Nanobody designs against the transcription antiterminator LicT

The starting design is a 118-residue nanobody that lies across a mostly helical face of LicT, from Bacillota, touching it with all three CDRs and part of the framework. All structures and outcomes described here are computed, and none has been measured.

Target sequence: MWEIKRFYREEFHVGLQALAFIQKETGVELDEDEAGFIALHLVNARVDKQQIDQTVVMTNIVQDILGIVKYHYGVVLDESSLNYTRFVTHLQYVAQRIINGELVESQDDFLYEHVKRKYNRAFKCMEKINHYLEAQHQVMLSRDECVYLTIHIFRVMERDTKEPDQF

Starting design: EVQLQASGGGLVQPGGSLRLSCAASGISIEDNIMSWYRQAPGKQREVVATIEIDGSTAYQDSVEGRFTISRDMAKNTVYLQMNSLKPEDTAVYFCNAFGLGPRMGHYWGQGTQVTVSS

Predicted structure:
């Protein structure tokens, strides 16, 4: 019971309000354990169930993208690296945008064509990810998002040489 | 708060030179793709030059060979050396940072006017 109060405070207060309404309409007195039970039902049936479902979808998108990168390069990613952490954080942001249906408009193509030439292997990996997103989620990355993802893929795959400013 | 302060514009004769400076605060230029854009009257803003995180550079075809982008990590400042200036280079020049952190997007500075006229 106390974990429901601690982690679902808003839902617990809605449960208390539901109890007050039930008592007013029926004349039946319900206790705090019954408020906790109502809050748990609200979590499962409404707001937190939606959040749980979105979290599963977001996690699947991130895992699928990581899988595409792994197969494209034929290697296991170093999950302890700072660049891996930054890459995953970015993928979560992209997945959140996809779930929310948010559109990102690009301002120009200069960086897009530049990263296509300079980071071609990472760019080809990004194109596979964009194809996956189109096929499975009916979303395409904006050109700014394509640039950003290409550079992050390149950085996460950069293992043997550090830039001097990283020290 | 991110601030990009562009300076160094002015009036110059055709064939002349100017050096633009962009002093950044609130971000590190070494963690961002830094670019110079320009906007002529009645035209859309266009990219002129960019410098990547690894220091590599790219230029719009119309300025390649005449303009040079560079950076000074110690001063957190990006430069645009503009040589062999032409009347068509007349524009307001803007510094831009492309953020590679959790919040993707462009950061814009205020422009500096460059006028190439006899």
């Amino acid at each position: 019971m106390w974990e429901i109060k601690r982690f679902y405070r808003e839902e617990f207060h809605v449960g208390l309000q539901a109890l007050a309404f039930i008592q007013k309409e029926t004349g039946v007195e319900l206790d705090e354990d019954e408020a906790g039970f109502i809050a748990l039902h609200l979590v499962n049936a409404r707001v937190d169930k939606q959040q749980i479902d979105q979290t599963v979808v977001m996690t699947n998108i991130v895992q699928d993208i990581l899988g595409i990168v792994k197969y494209h390069y034929g290697v296991v990613l170093d999950e302890s690296s700072l660049n891996y952490t930054r890459f995953v954080t970015h993928l979560q942001y992209v997945a959140q945008r996809i779930i929310n249906g948010e559109l990102v408009e690009s301002q120009d193509d200069f960086l897009y064509e530049h990263v296509k030439r300079k980071y071609n292997r990472a760019f080809k990996c990004m194109e596979k990810i964009n194809h996956y997103l189109e096929a499975q989620h009916q979303v395409m990355l904006s050109r700014d998002e394509c640039v950003y993802l290409t550079i992050h893929i390149f950085r996460v795959m950069e293992r043997d040489t550090k830039e001097p400013d990283q020290f | 708060e991110v601030q990009l302060q562009a300076s160094g514009g002015g009036l110059v004769q055709p064939g002349g030179s100017l050096r633009l400076s962009c002093a950044a605060s609130g971000i590190s230029i070494e963690d961002n793709i830094m670019s110079w854009y320009r906007q002529a009257p009645g035209k859309q803003r266009e990219v002129v030059a960019t410098i990547e995180i690894d220091g590599s550079t790219a230029y719009q075809d119309s300025v390649e060979g005449r303009f040079t982008i560079s950076r000074d990590m110690a001063k957190n400042t990006v430069y645009l050396q503009m040589n062999s200036l032409k009347p068509e280079d007349t524009a307001v020049y803007f510094c831009n940072a492309f953020g590679l952190g959790p919040r993707m997007g462009h950061y814009w500075g205020q422009g500096t006017q460059v006028t190439v006229s006899s």

Residues are numbered sequentially along each chain, without an antibody numbering scheme. In CDR3, F98 packs against target L111, D144, V147 and Y148, with L100, G101 and M104 extending the contact to target I151, Y148 and E145. CDR2 offers polar side chains to target H114 and K118, including a salt bridge from D54. I33 in CDR1 rests on target L111 and I151, while framework Y37 and V47 meet target D108 and F110.

Design 1. With F98G and G101L in CDR3, the binder is predicted to bind worse than the start, which remains the current lead. The model cannot place this variant reliably. Glycine removes the ring that lay against target L111, D144, V147 and Y148, and leucine adds bulk where the backbone hydrogen-bonded to target Y148. Either could be responsible.

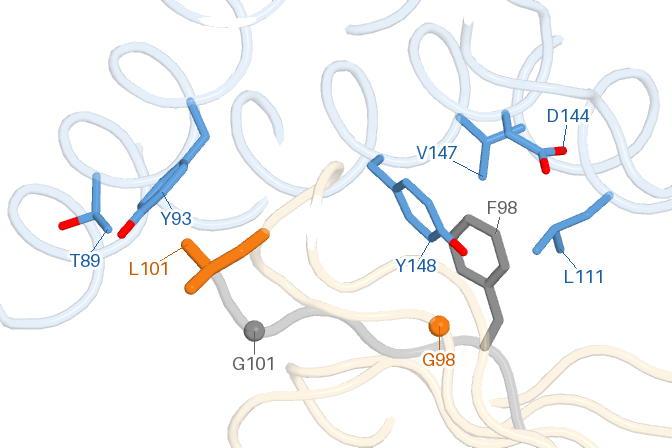
F98G and G101L near target L111, D144, V147 and Y148, with old side chains in gray, new ones in orange and target residues in blue. In every panel, a dashed line is a polar contact in that particular model; only those that persist from model to model count as bonds in the text.

Design 2. Owing to H106K in CDR3, the modelled complex weakens, and the change is dropped. The histidine only grazes target D144, and the lysine variant has no dependable pose. A positive charge might seem to suit a nearby aspartate, and the contacts do not explain the loss.

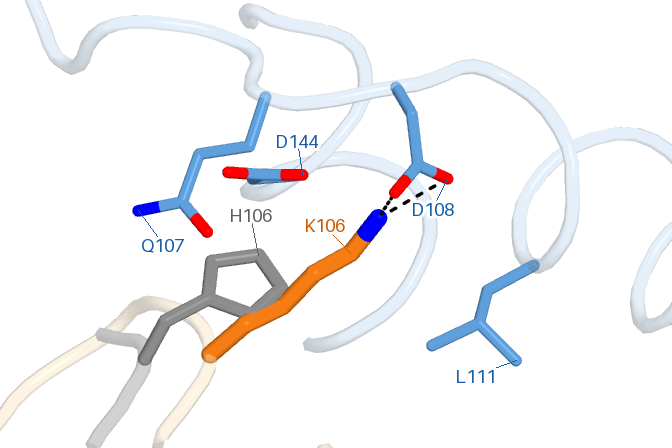
H106K beside target Q107, D108, L111 and D144.

Design 3. The model suggests that I53M in CDR2 raises affinity, and this design becomes the current lead. Isoleucine hardly reaches target R155, whereas methionine packs against it, probably because its longer, flexible chain can lie along the arginine. Binder M104 also gains contact with target V104.

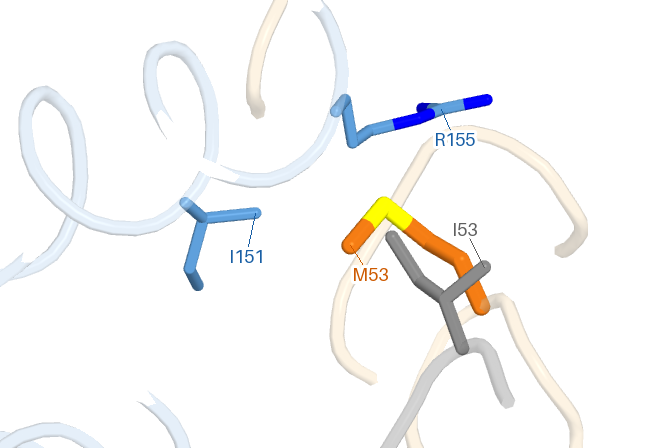
I53M with target I151 and R155.

Design 4. The variant with F98I and P102A in CDR3 is predicted to bind less avidly than the current lead and is set aside. No reliable pose emerges. In the lead, F98 covers the patch around target Y148 and P102 rests on target T89. A branched isoleucine may fit that patch poorly, or alanine may leave the loop too flexible.

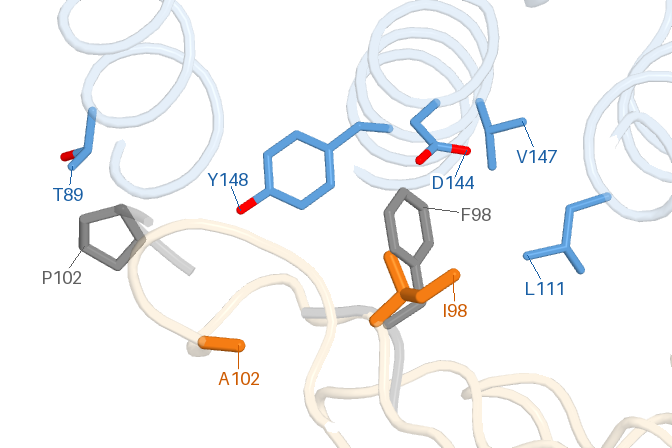
F98I and P102A, laid onto the earlier design's pose, near target T89, L111, D144, V147 and Y148.

Design 5. With M104L in CDR3, the binder's predicted hold on the target stays about the same, so methionine is kept. Methionine packs on target V104, D144, E145 and Y148, while leucine only brushes target H90, R97 and E145. Binder L100 picks up target H90, and the D54 salt bridge to target K118 disappears. Neither that bridge nor close packing at 104 appears essential here.

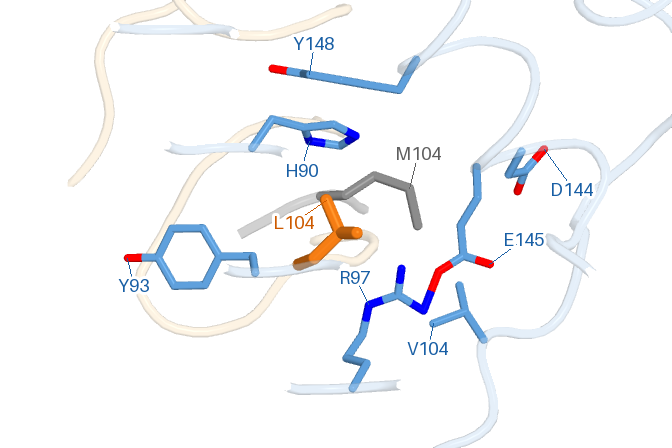
M104L among target H90, R97, V104, D144, E145 and Y148.

Design 6. With F98L and G99P in CDR3, predicted binding is about level with the current lead, and neither change is adopted. Leucine keeps only target Y148 from the phenylalanine's patch. Proline preserves the backbone hydrogen bond from position 99 to that tyrosine, although binder L100 loses its bond to target H152. An aromatic ring at 98 thus seems dispensable, at least beside proline.

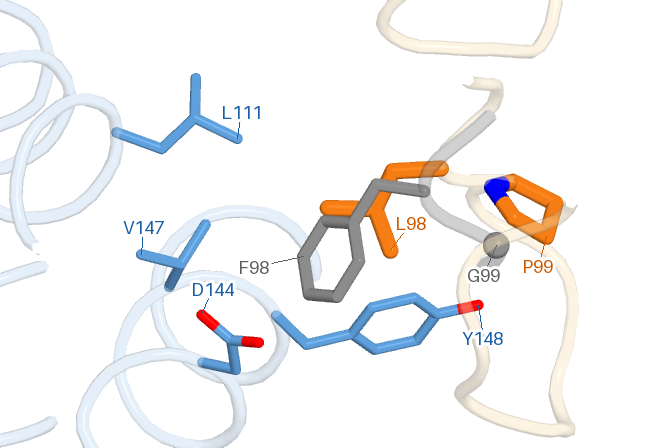
F98L and G99P with target L111, D144, V147 and Y148.

Design 7. After E52N in CDR2, the modelled complex is about as stable as before, and glutamate stays. E52 hydrogen-bonds to target H114 and Y119 and forms a salt bridge with target K118. The shorter, neutral asparagine only skims H114 and Y119, which suggests that these polar links add little net strength, perhaps because water competes for them.

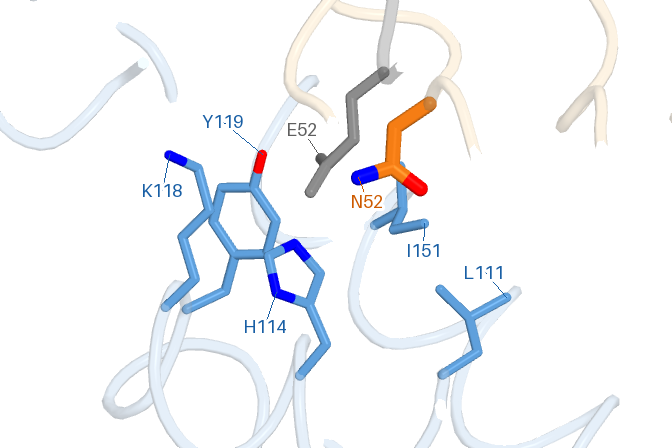
E52N near target H114, K118 and Y119.

Design 8. The model suggests that D54I in CDR2 and L100R in CDR3 together leave affinity far higher, and both enter the current lead. The pose shifts. Position 54 trades its salt bridge to target K118 for packing against target I151, F154, R155 and R159, a surface whose nonpolar groups and long arginine stems can accommodate isoleucine. Position 100 leaves target Y148, I151 and H152 to lie on target Y93. In CDR1, E30 gains a salt bridge to target R86, while D31 and I33 reach target Y148. This design alone cannot divide the credit between the changes.

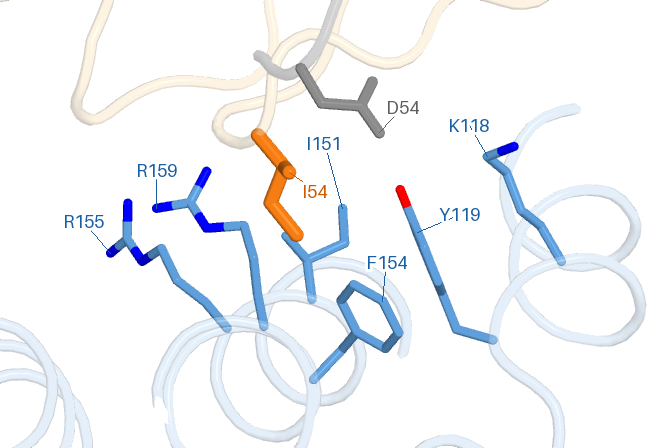
D54I with target K118, Y119, I151, F154, R155 and R159.

Design 9. The R100L variant is expected to bind about as well as the current lead, which retains arginine. Where arginine lies on target Y93, leucine packs on target T89, H90, Y93 and Y148, and its backbone bonds to Y148. Because this reversal leaves D54I as the only difference from design 3, it points to D54I as the source of the large gain.

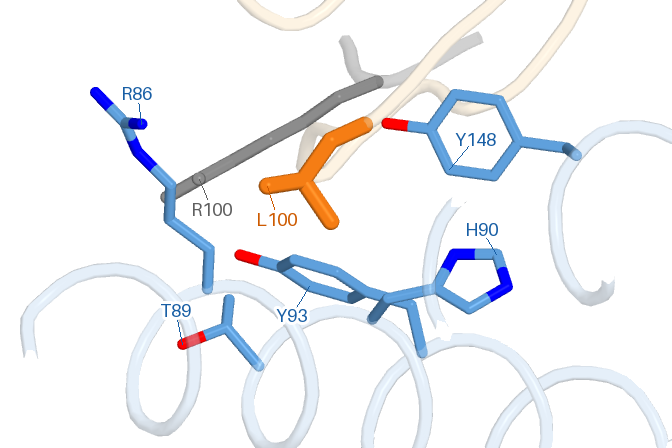
R100L among target R86, T89, H90, Y93 and Y148.

Design 10. With G99D and R103L in CDR3, the binder's hold is predicted to loosen, and both are discarded. Glycine 99 only grazes target Y148, and neither the new aspartate nor either residue at 103 makes a lasting target contact. Elsewhere, binder E30 loses target R86, and M104 loses target H90 and Y148. Both changes make the loop's charge more negative, but the effect may equally come through its shape.

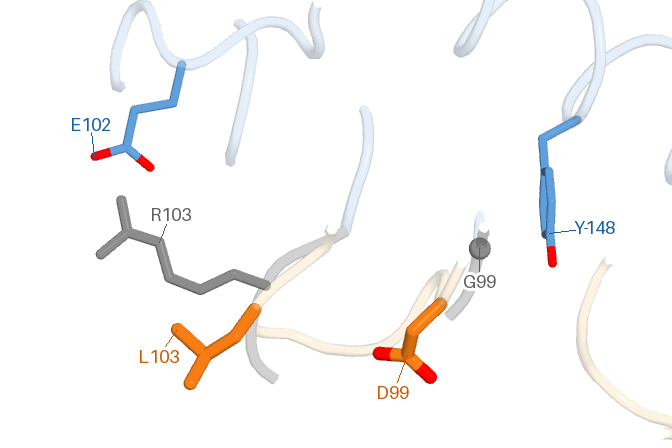
G99D and R103L with target E102 and Y148.

Design 11. With G99L in CDR3, the binder is predicted to bind better, making this the current lead. Leucine touches target Y148 as lightly as glycine does, so direct packing does not explain the gain. The backbones of binder I33 and F98 now hydrogen-bond to Y148, and I54 reaches target Y119, while the E30 salt bridge and the D31 backbone bond are lost. Leucine may favor a loop shape that seats its neighbors better.

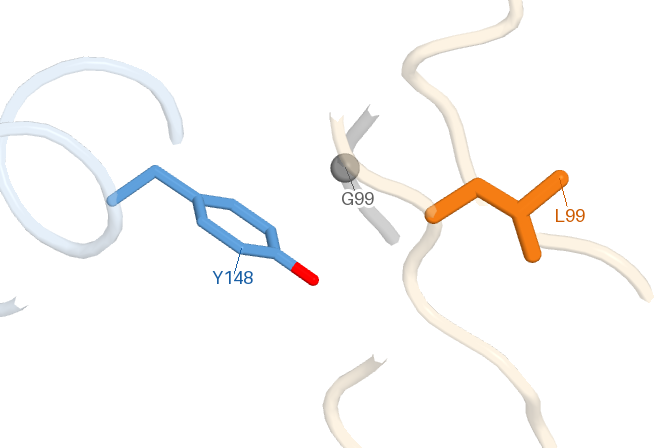
G99L beside target Y148.

Design 12. Owing to R100L and G105R in CDR3, the modelled complex weakens sharply, and the lead is unchanged. R100 packs on target Y148 and bonds to it through the backbone. Leucine packs on target H90 and Y148 but lacks that bond. Position 105 has no persistent target contact before or after, though neighboring H106 loses its hydrogen bond to target D144.

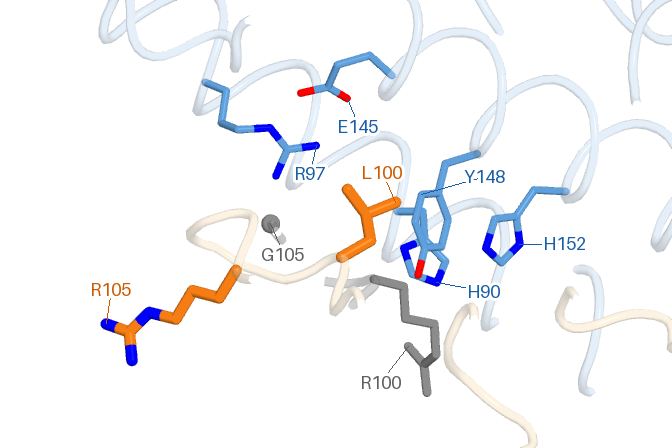
R100L and G105R near target H90, R97, E145, Y148 and H152.

Design 13. The model suggests that R100L alone leaves affinity far lower, so arginine stays. Leucine again meets target H90 and Y148 without the backbone bond. Binder G101 also loses its backbone bond to target R97, and M104 leaves target Y148. G105R is therefore not needed for a large loss. The same change is neutral in design 9, with glycine at 99, which suggests that the loop depends on R100 once L99 is present.

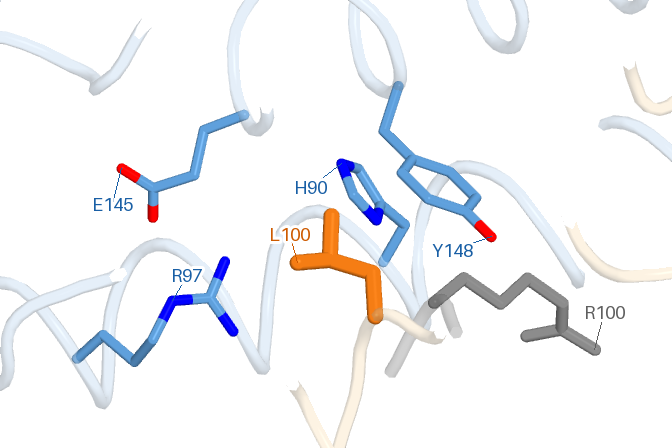
R100L, with the old binder laid onto the new pose, near target H90, R97, E145 and Y148.

Design 14. The variant with L99Y and P102V in CDR3 is predicted to bind far less avidly than the current lead and is not kept. Tyrosine makes only glancing contact with target D33 and Y148, and valine packs on target Y93 as proline does. The pose shifts, and binder D31 gains a salt bridge to target R86. The larger ring or the loss of proline's rigidity could disturb the loop.

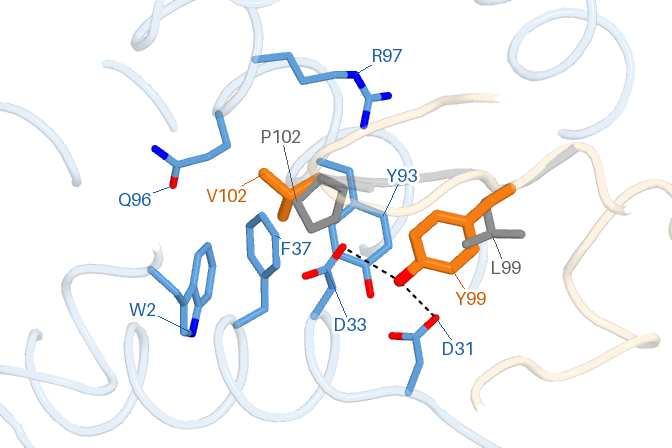
L99Y and P102V, with the old binder laid onto the new pose, near target D33, Y93, Q96 and R97.

Design 15. With L99D in CDR3, the predicted hold loosens greatly, and leucine is retained. Both residues only brush target Y148. New links from binder D31 to target R86 and from S56 to target Y119 do not compensate. The contacts leave the loss unexplained, though a negative charge at 99 may be unfavorable, consistent with design 10.

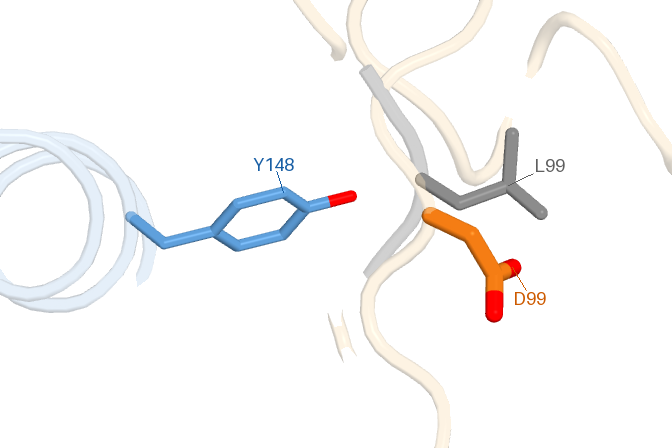
L99D beside target Y148.

The best design overall is design 11, which carries I53M, D54I, G99L and L100R. It is predicted to bind far better than the start, and its interface is modelled with confidence.

Final design: EVQLQASGGGLVQPGGSLRLSCAASGISIEDNIMSWYRQAPGKQREVVATIEMIGSTAYQDSVEGRFTISRDMAKNTVYLQMNSLKPEDTAVYFCNAFLRGPRMGHYWGQGTQVTVSS

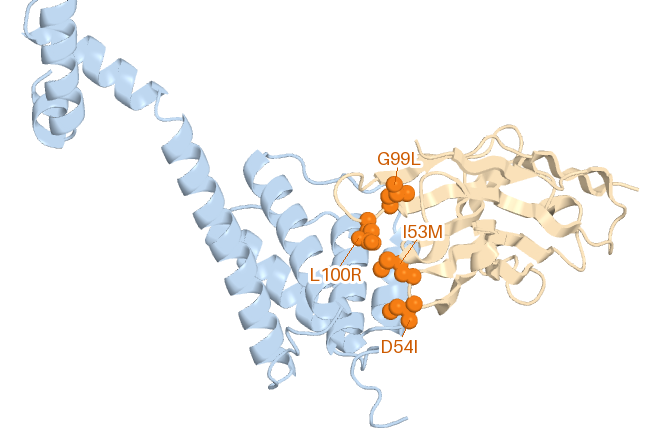
The final complex, with the target in pale blue, the binder in pale orange and side chains that differ from the start as orange spheres.

The predictions favor a binder that surrounds target Y148 and covers the neighboring nonpolar surface. Binder I33, M53, F98, R100 and M104 pack on Y148, with backbone hydrogen bonds from positions 33, 98 and 100. In CDR2, methionine is preferred to isoleucine at 53. The clearest gain comes from replacing aspartate at 54 with hydrophobic isoleucine, which lies against target Y119, I151, F154 and R155. Charge pairing with target K118 appears expendable, and framework Y37 and V47 keep their contacts with target D108 and F110.

In CDR3, the predictions favor a large nonpolar residue at 98, leucine at 99 paired with arginine at 100, and histidine at 106, which bonds to target D144. G101 and P102, which meet target R97 and Y93, are best retained, although neither is tested alone. The changes to avoid are aspartate at 99, leucine at 100 alongside L99, and lysine at 106, along with the pairs F98G with G101L, F98I with P102A, and L99Y with P102V.